Substitutions in a minibinder against a phage protein

Target, a phage protein (possibly one domain of it): MDKKAAMQRIIELTYSEDWQNDKEAASEVMRLGREMWADKSNKPRPRKIAIWHGDKILVTGTAQQLATLTGLHEKIVRKRARCGYTDVKKRTFRYVEESS

Starting minibinder: QRKFRVVYAEEALDDYGDPAFNIIAISRKGRGVDLGVSADAIPGVYSKSAAEIREAMEDIADDLEEMANQ

Structure prediction before any mutation:
């Protein structure tokens, strides 16, 4: 299933605040979420970027995922990760290095 | 006050093999994001209920959005 289509469907199914009470909607959200995360192998994937706070990683994601979360343009997220941008609250963008 | 709500979460391992959560969060503006949240980013995670963990992940998503807004 196309990941963009799956996300759009989840947004539609969860539009109502009581979507969890609709058994069919809740089951479909679980199925779609599981499918979106199903690719766990060492297949070619976009590099992950981590946002650090001090010495701890807060979140990881592709530039697209972090751009959606932060409202930044995808190119800005990549530039911040490439340059190691650190804001005044000591949150740093860094590419995640794959080891092994 | 929350801008994101977590509608899907599963336990997973991060890129380092450490405990994490694979989540999908939806904003009030209709934006969706799938991202991994490190268990280390949730203080007292092993003492929290599933609902409390979900709230912590929503707080993390909101903090990241605030950073982008300045």

All structures and binding outcomes here are computational predictions, not measurements.

Step 1. N22I+L35H changes two binder strands. Asn22, in strand 2, rests against the target's Trp37, and Leu35, in strand 3, against its Val59. Computed binding goes down sharply, so the starting sequence remains the working design. The variant cannot be placed reliably on the target. A polar histidine may be unwelcome beside valine, but the effects of the two substitutions cannot be separated.

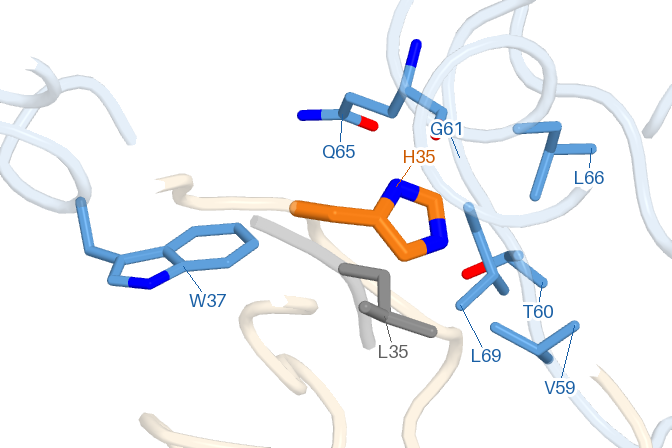
L35H overlaid on the earlier pose, with the old side chain in gray, the new one in orange and target residues, including Val59, Gln65 and Leu69, in blue. Here and below, any dashes link polar atoms that lie close in one sampled model; some don't hold up in repeat predictions, and the text doesn't count them.

Step 2. G36N+M67E replaces Gly36, whose backbone hydrogen-bonds to that of target Thr60, and Met67, a helix residue lying against target Arg91 and Phe93. Predicted affinity is essentially unchanged, and neither substitution is kept. Asn36 preserves the backbone bond, which needs no particular side chain. Glu67 sits against target Asp87, a pairing of like charges that is apparently tolerated or offset.

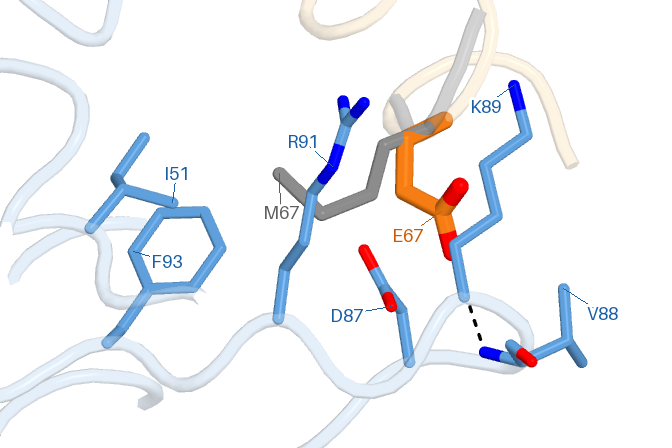
M67E with target residues including Asp87, Arg91 and Phe93.

Step 3. D34M replaces a strand 3 aspartate that touches the target's Met36 and Trp37 and hydrogen-bonds to its Gln65. The modelled interaction gets stronger, and D34M enters the working design. Met34 keeps both packing partners, although the bonds to Gln65 disappear, as does a contact between binder Ile24 and target Ile10. A flexible, nonpolar side chain probably suits methionine and tryptophan better than a carboxylate, which is costly to strip of water.

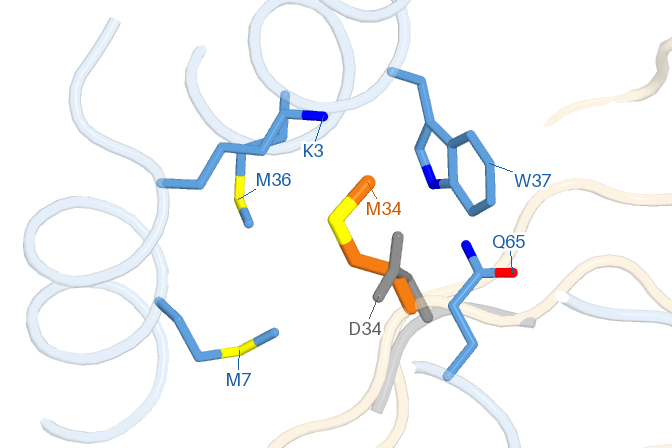
D34M with target residues including Met36, Trp37 and Gln65.

Step 4. G36T adds a branched side chain in strand 3, where the working design's glycine now only grazes target Trp37, Val59 and Thr60. Computed binding holds level, and glycine stays. Thr36 brushes Trp37 alone, so its added atoms seem to find little useful packing.

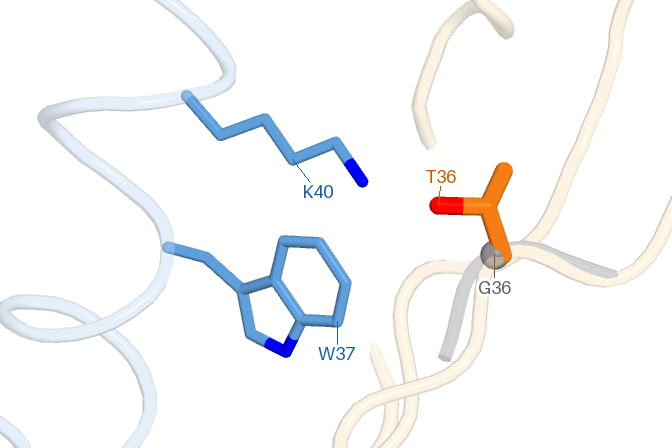
G36T with target Trp37 and Lys40, the earlier binder overlaid on the new pose.

Step 5. M67V shortens the helix residue that lies against target Ile51, Arg91 and Phe93. There is no appreciable change in predicted affinity, and Met67 is retained. Valine makes no lasting contact with the target. Together with step 2, this suggests that the methionine's packing adds little.

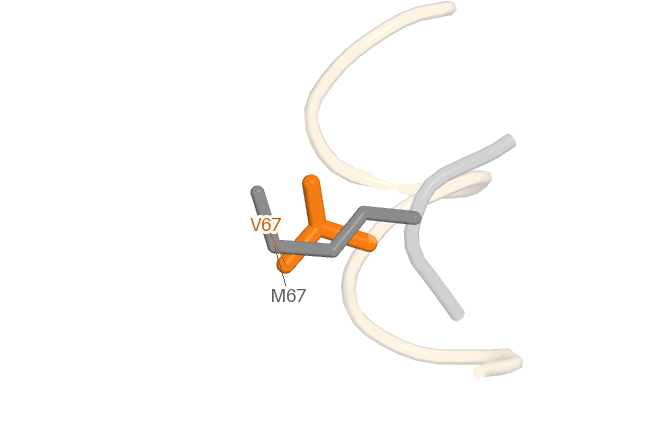
M67V with the earlier binder overlaid on the new pose and no target residue near enough to draw.

Step 6. V7S+D63E alters Val7 in strand 1, which nestles against target Thr14 and Trp19, and Asp63 in the helix, whose backbone hydrogen-bonds to target Arg91. The pair is predicted to diminish binding and is dropped. Ser7 only skims the valine's former partners, and Glu63 lightly touches target His53 and Arg91. Binder Tyr16 and Ser38 gain contacts along target Ile57 and Leu58, without making up the difference. Lost nonpolar packing against the tryptophan is a plausible cause, though neither substitution is tested alone.

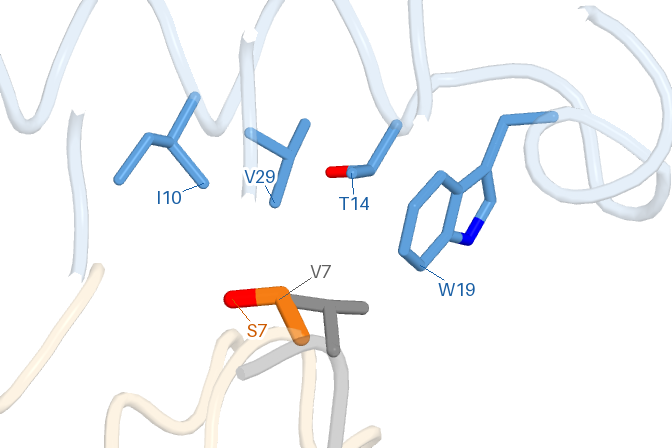
V7S with target Ile10, Thr14, Trp19 and Val29.

Step 7. L64V trims a helix leucine that meets the target's Ile51, Val59 and Leu69. The modelled interaction is about as strong as before, so leucine stays. Val64 loses Val59 but still reaches the other two, which may be enough to cover this hydrophobic patch.

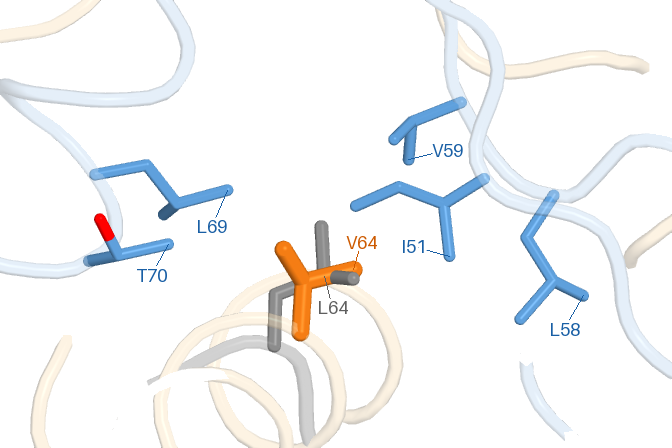
L64V with target residues including Ile51, Val59 and Leu69.

Step 8. I26N+G32L changes Ile26 in strand 2, which leans on target Ile11, and Gly32 in strand 3, which is just within reach of target Met7, Ile11 and Thr68. Predicted affinity decreases steeply, and both substitutions are discarded. No dependable bound arrangement emerges. Asparagine may spoil a hydrophobic contact, leucine may crowd a space that fits glycine, or both may happen.

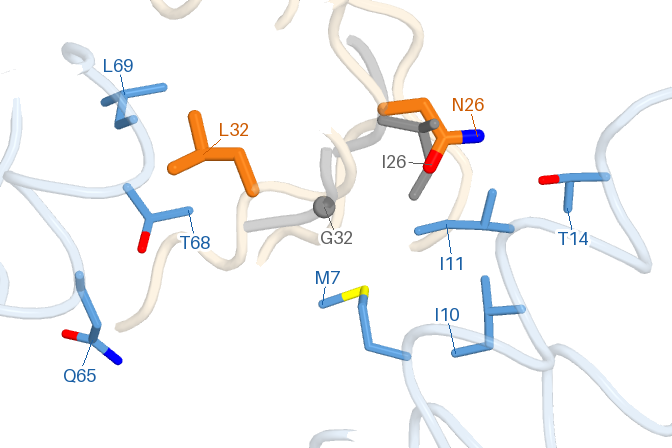
I26N+G32L overlaid on the earlier pose, with target residues including Met7, Ile11 and Thr68.

Step 9. Y8R replaces a strand 1 tyrosine that lies along a target helix, across Met30, Gly33, Arg34 and Trp37. The modelled interaction gets much weaker, and the working design keeps Tyr8. The variant's position is too uncertain to assign contacts. Because target Gly33 has no side chain, it likely leaves a hollow that suits a flat ring. Arginine would fill it poorly and bring a positive charge close to target Arg34.

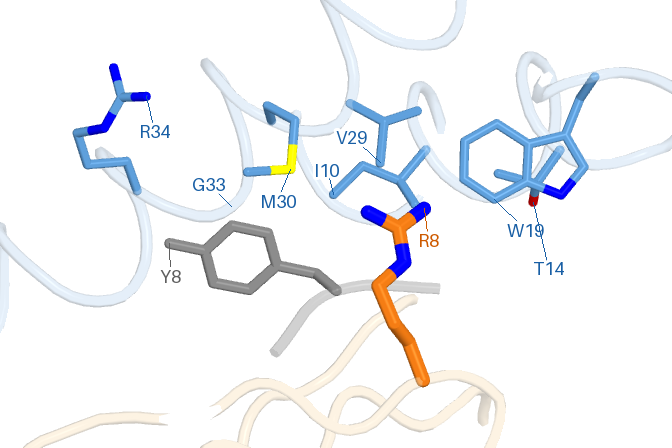
Y8R overlaid on the earlier pose, with target residues including Met30, Gly33 and Arg34.

Step 10. I24A cuts back a strand 2 isoleucine that presses on target Met7 and Met36. Computed binding goes down by a wide margin, so Ile24 stays. Alanine scarcely reaches either methionine, and binder Arg5 loses its packing on target Thr14. Salt bridges appear from binder Glu10 to target Arg34 and from binder Asp14 to target Lys48, but they do not compensate for what is probably a gap in the hydrophobic center of the interface.

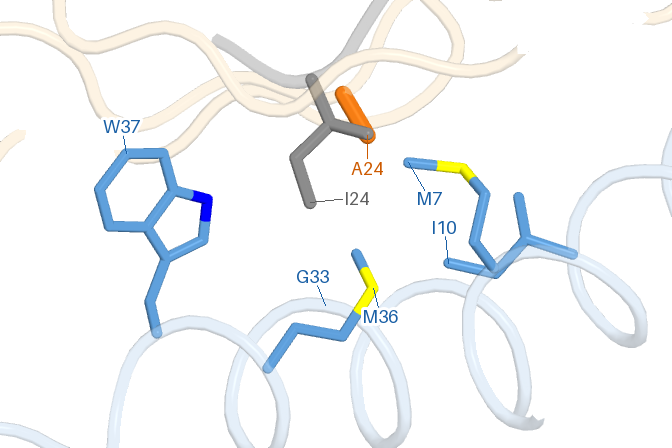
I24A with target residues including Met7, Ile10 and Met36.

Step 11. A68V enlarges an alanine near the end of the binder's helix, which touches target Thr70 and Leu72. Predicted binding hardly moves, and the substitution is left out. Valine meets the same two residues, so the extra bulk seems to fit without finding a new partner.

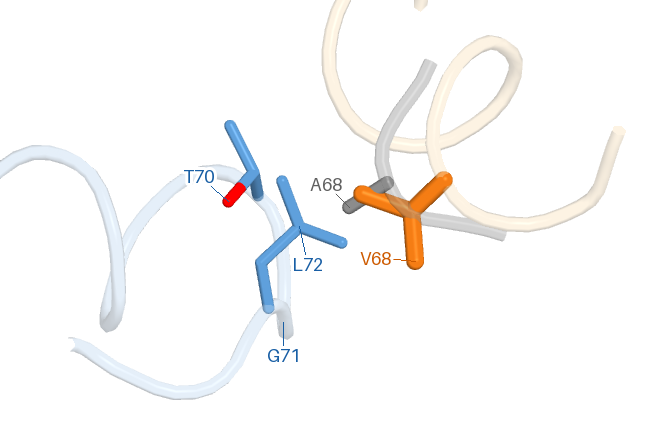
A68V with target Thr70, Gly71 and Leu72.

Step 12. F4N removes a strand 1 ring that rests on target Leu69. The variant is predicted to bind about as well as the working design, which keeps Phe4. Asn4 has no persistent target contact, while binder Asp15 gains one with target Val96, and binder Tyr16 and Ser38 with target Ile57. Either the ring matters little or these gains balance its loss.

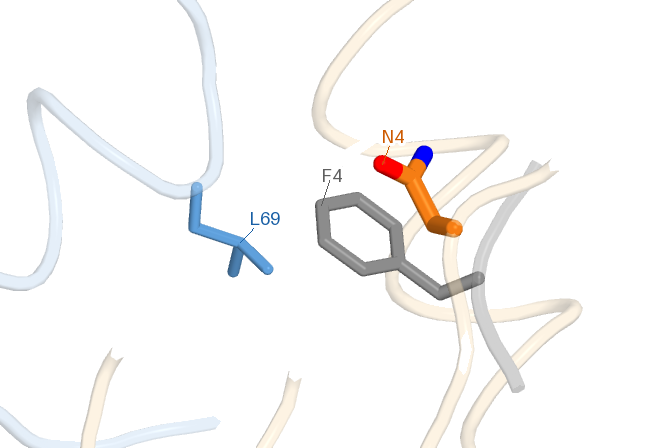
F4N with target Leu69.

Step 13. D15E lengthens a loop aspartate that forms salt bridges with target Arg45 and Lys48. Computed binding stays much the same, and Asp15 remains. Glutamate carries the same charge but makes only glancing contact with these residues. The bridges are probably worth little, as is common for charge pairs on flexible loops.

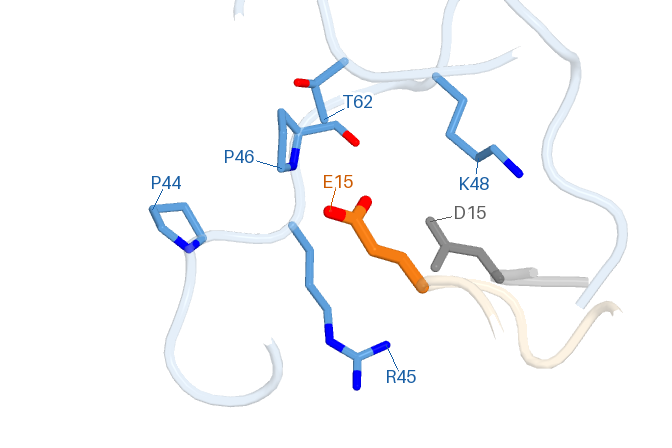
D15E with target residues including Arg45, Pro46 and Lys48.

Step 14. V33L extends a strand 3 valine that sits against target Thr68. The modelled interaction shows no real change, so valine is retained. Leu33 merely brushes target Met7. Binder Ile24 and Ile26 gain packing on target Ile10 while binder Arg5 loses it on target Thr14, shifts that may cancel out.

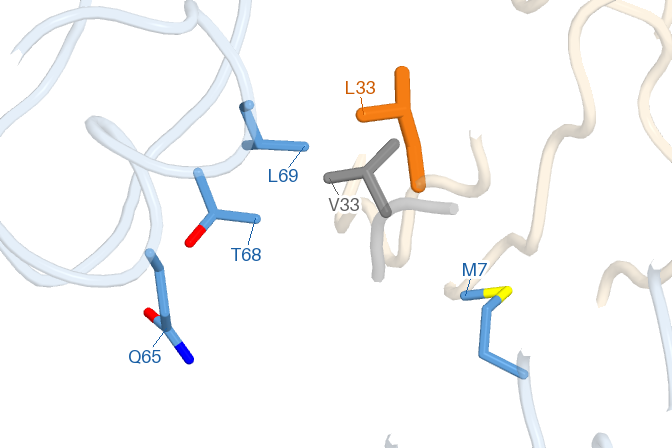
V33L with target Met7, Gln65, Thr68 and Leu69.

Step 15. A68E puts a charge where alanine meets target Thr70 and Leu72. Predicted affinity is again about level, and the working design is unchanged. Glu68 holds no stable contact, while binder Asp15, Tyr16 and Ser38 pick up the contacts seen in step 12. With alanine, valine and glutamate faring alike, this position appears permissive.

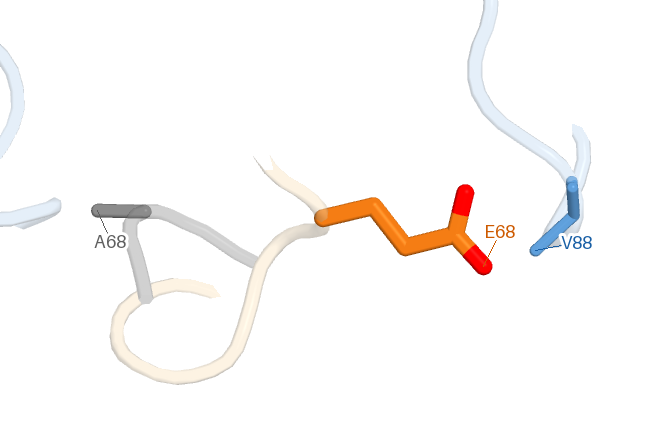
A68E with target Val88, the earlier binder overlaid on the new pose.

Step 16. E65A shortens a helix glutamate that only grazes target Leu69. Predicted affinity increases greatly, and E65A joins D34M in the working design. Ala65 itself just skims target Leu69 and Thr70, while binder Asp15, Tyr16 and Ile26 gain packing on target Val96, Ile57 and Ile10, respectively. These contacts do not readily explain so large an effect, since each also appears in a step with no gain. Removing a charge beside a nonpolar surface may help, as may alanine's preference for helices.

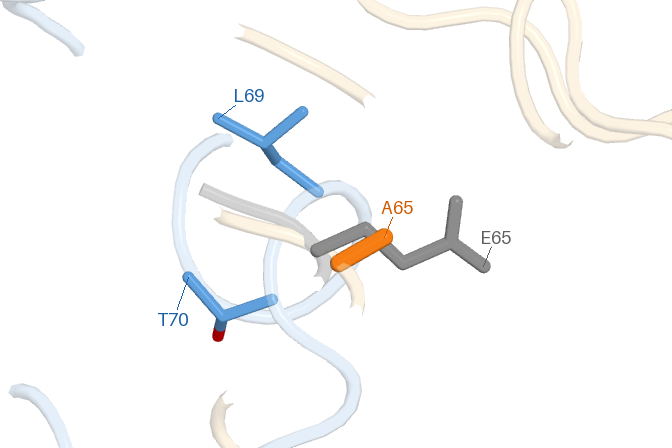
E65A with target Leu69 and Thr70.

Step 17. Y8F+D18R takes the hydroxyl off Tyr8 and reverses the charge of Asp18 in strand 2. The tyrosine covers target Met30, Gly33, Arg34 and Trp37 and hydrogen-bonds to the Arg34 backbone, whereas the aspartate has no regular partner on the target. The pair is predicted to boost binding, and both are kept. Phe8 retains the packing without the hydrogen bond, and Arg18 lightly touches target Trp52, Asp55 and Ile57. Binder Tyr16 gains contact with target Trp52, while binder Glu10 and Gln70 lose theirs with target Trp37 and Arg91. A less polar ring or attraction between Arg18 and Asp55 could be responsible, and this step cannot tell them apart.

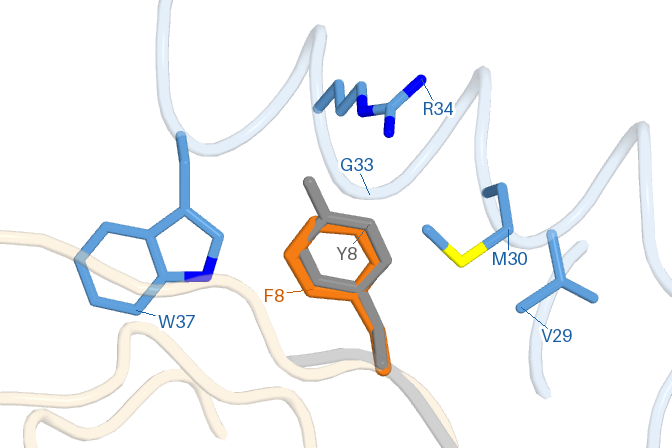
Y8F with target Val29, Met30, Gly33, Arg34 and Trp37.

The best design overall carries Y8F+D18R+D34M+E65A and is predicted to bind far more strongly than the starting sequence.

Final minibinder: QRKFRVVFAEEALDDYGRPAFNIIAISRKGRGVMLGVSADAIPGVYSKSAAEIREAMEDIADDLAEMANQ

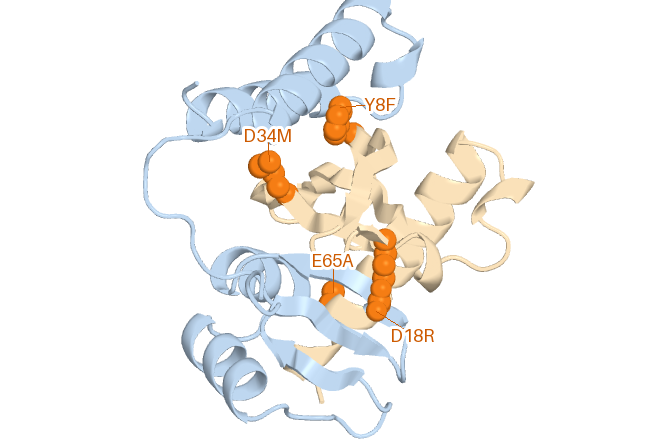
The final complex, with the target in pale blue, the binder in pale orange and the side chains that differ from the start as orange spheres.

The predictions favor a binder whose strands present a nonpolar face to the target's helices. The clearest preferences are an aromatic ring at binder position 8 over target Gly33, a bulky aliphatic residue at 24 against target Met7 and Met36, and methionine rather than aspartate at 34 beside target Met36 and Trp37. In the binder's helix, alanine is strongly favored over glutamate at 65. Paired substitutions give less certain support for hydrophobic residues at binder positions 7, 26 and 35, glycine at 32 and arginine at 18.

Binder positions 4, 15, 33, 36, 64, 67 and 68 tolerate the substitutions tried, even when contacts vanish, so touching the target does not by itself make a residue important. The predictions argue mainly against charge at binder positions 8, 34 and 65, and against shrinking the side chain at 24, a loss that new salt bridges elsewhere do not repay.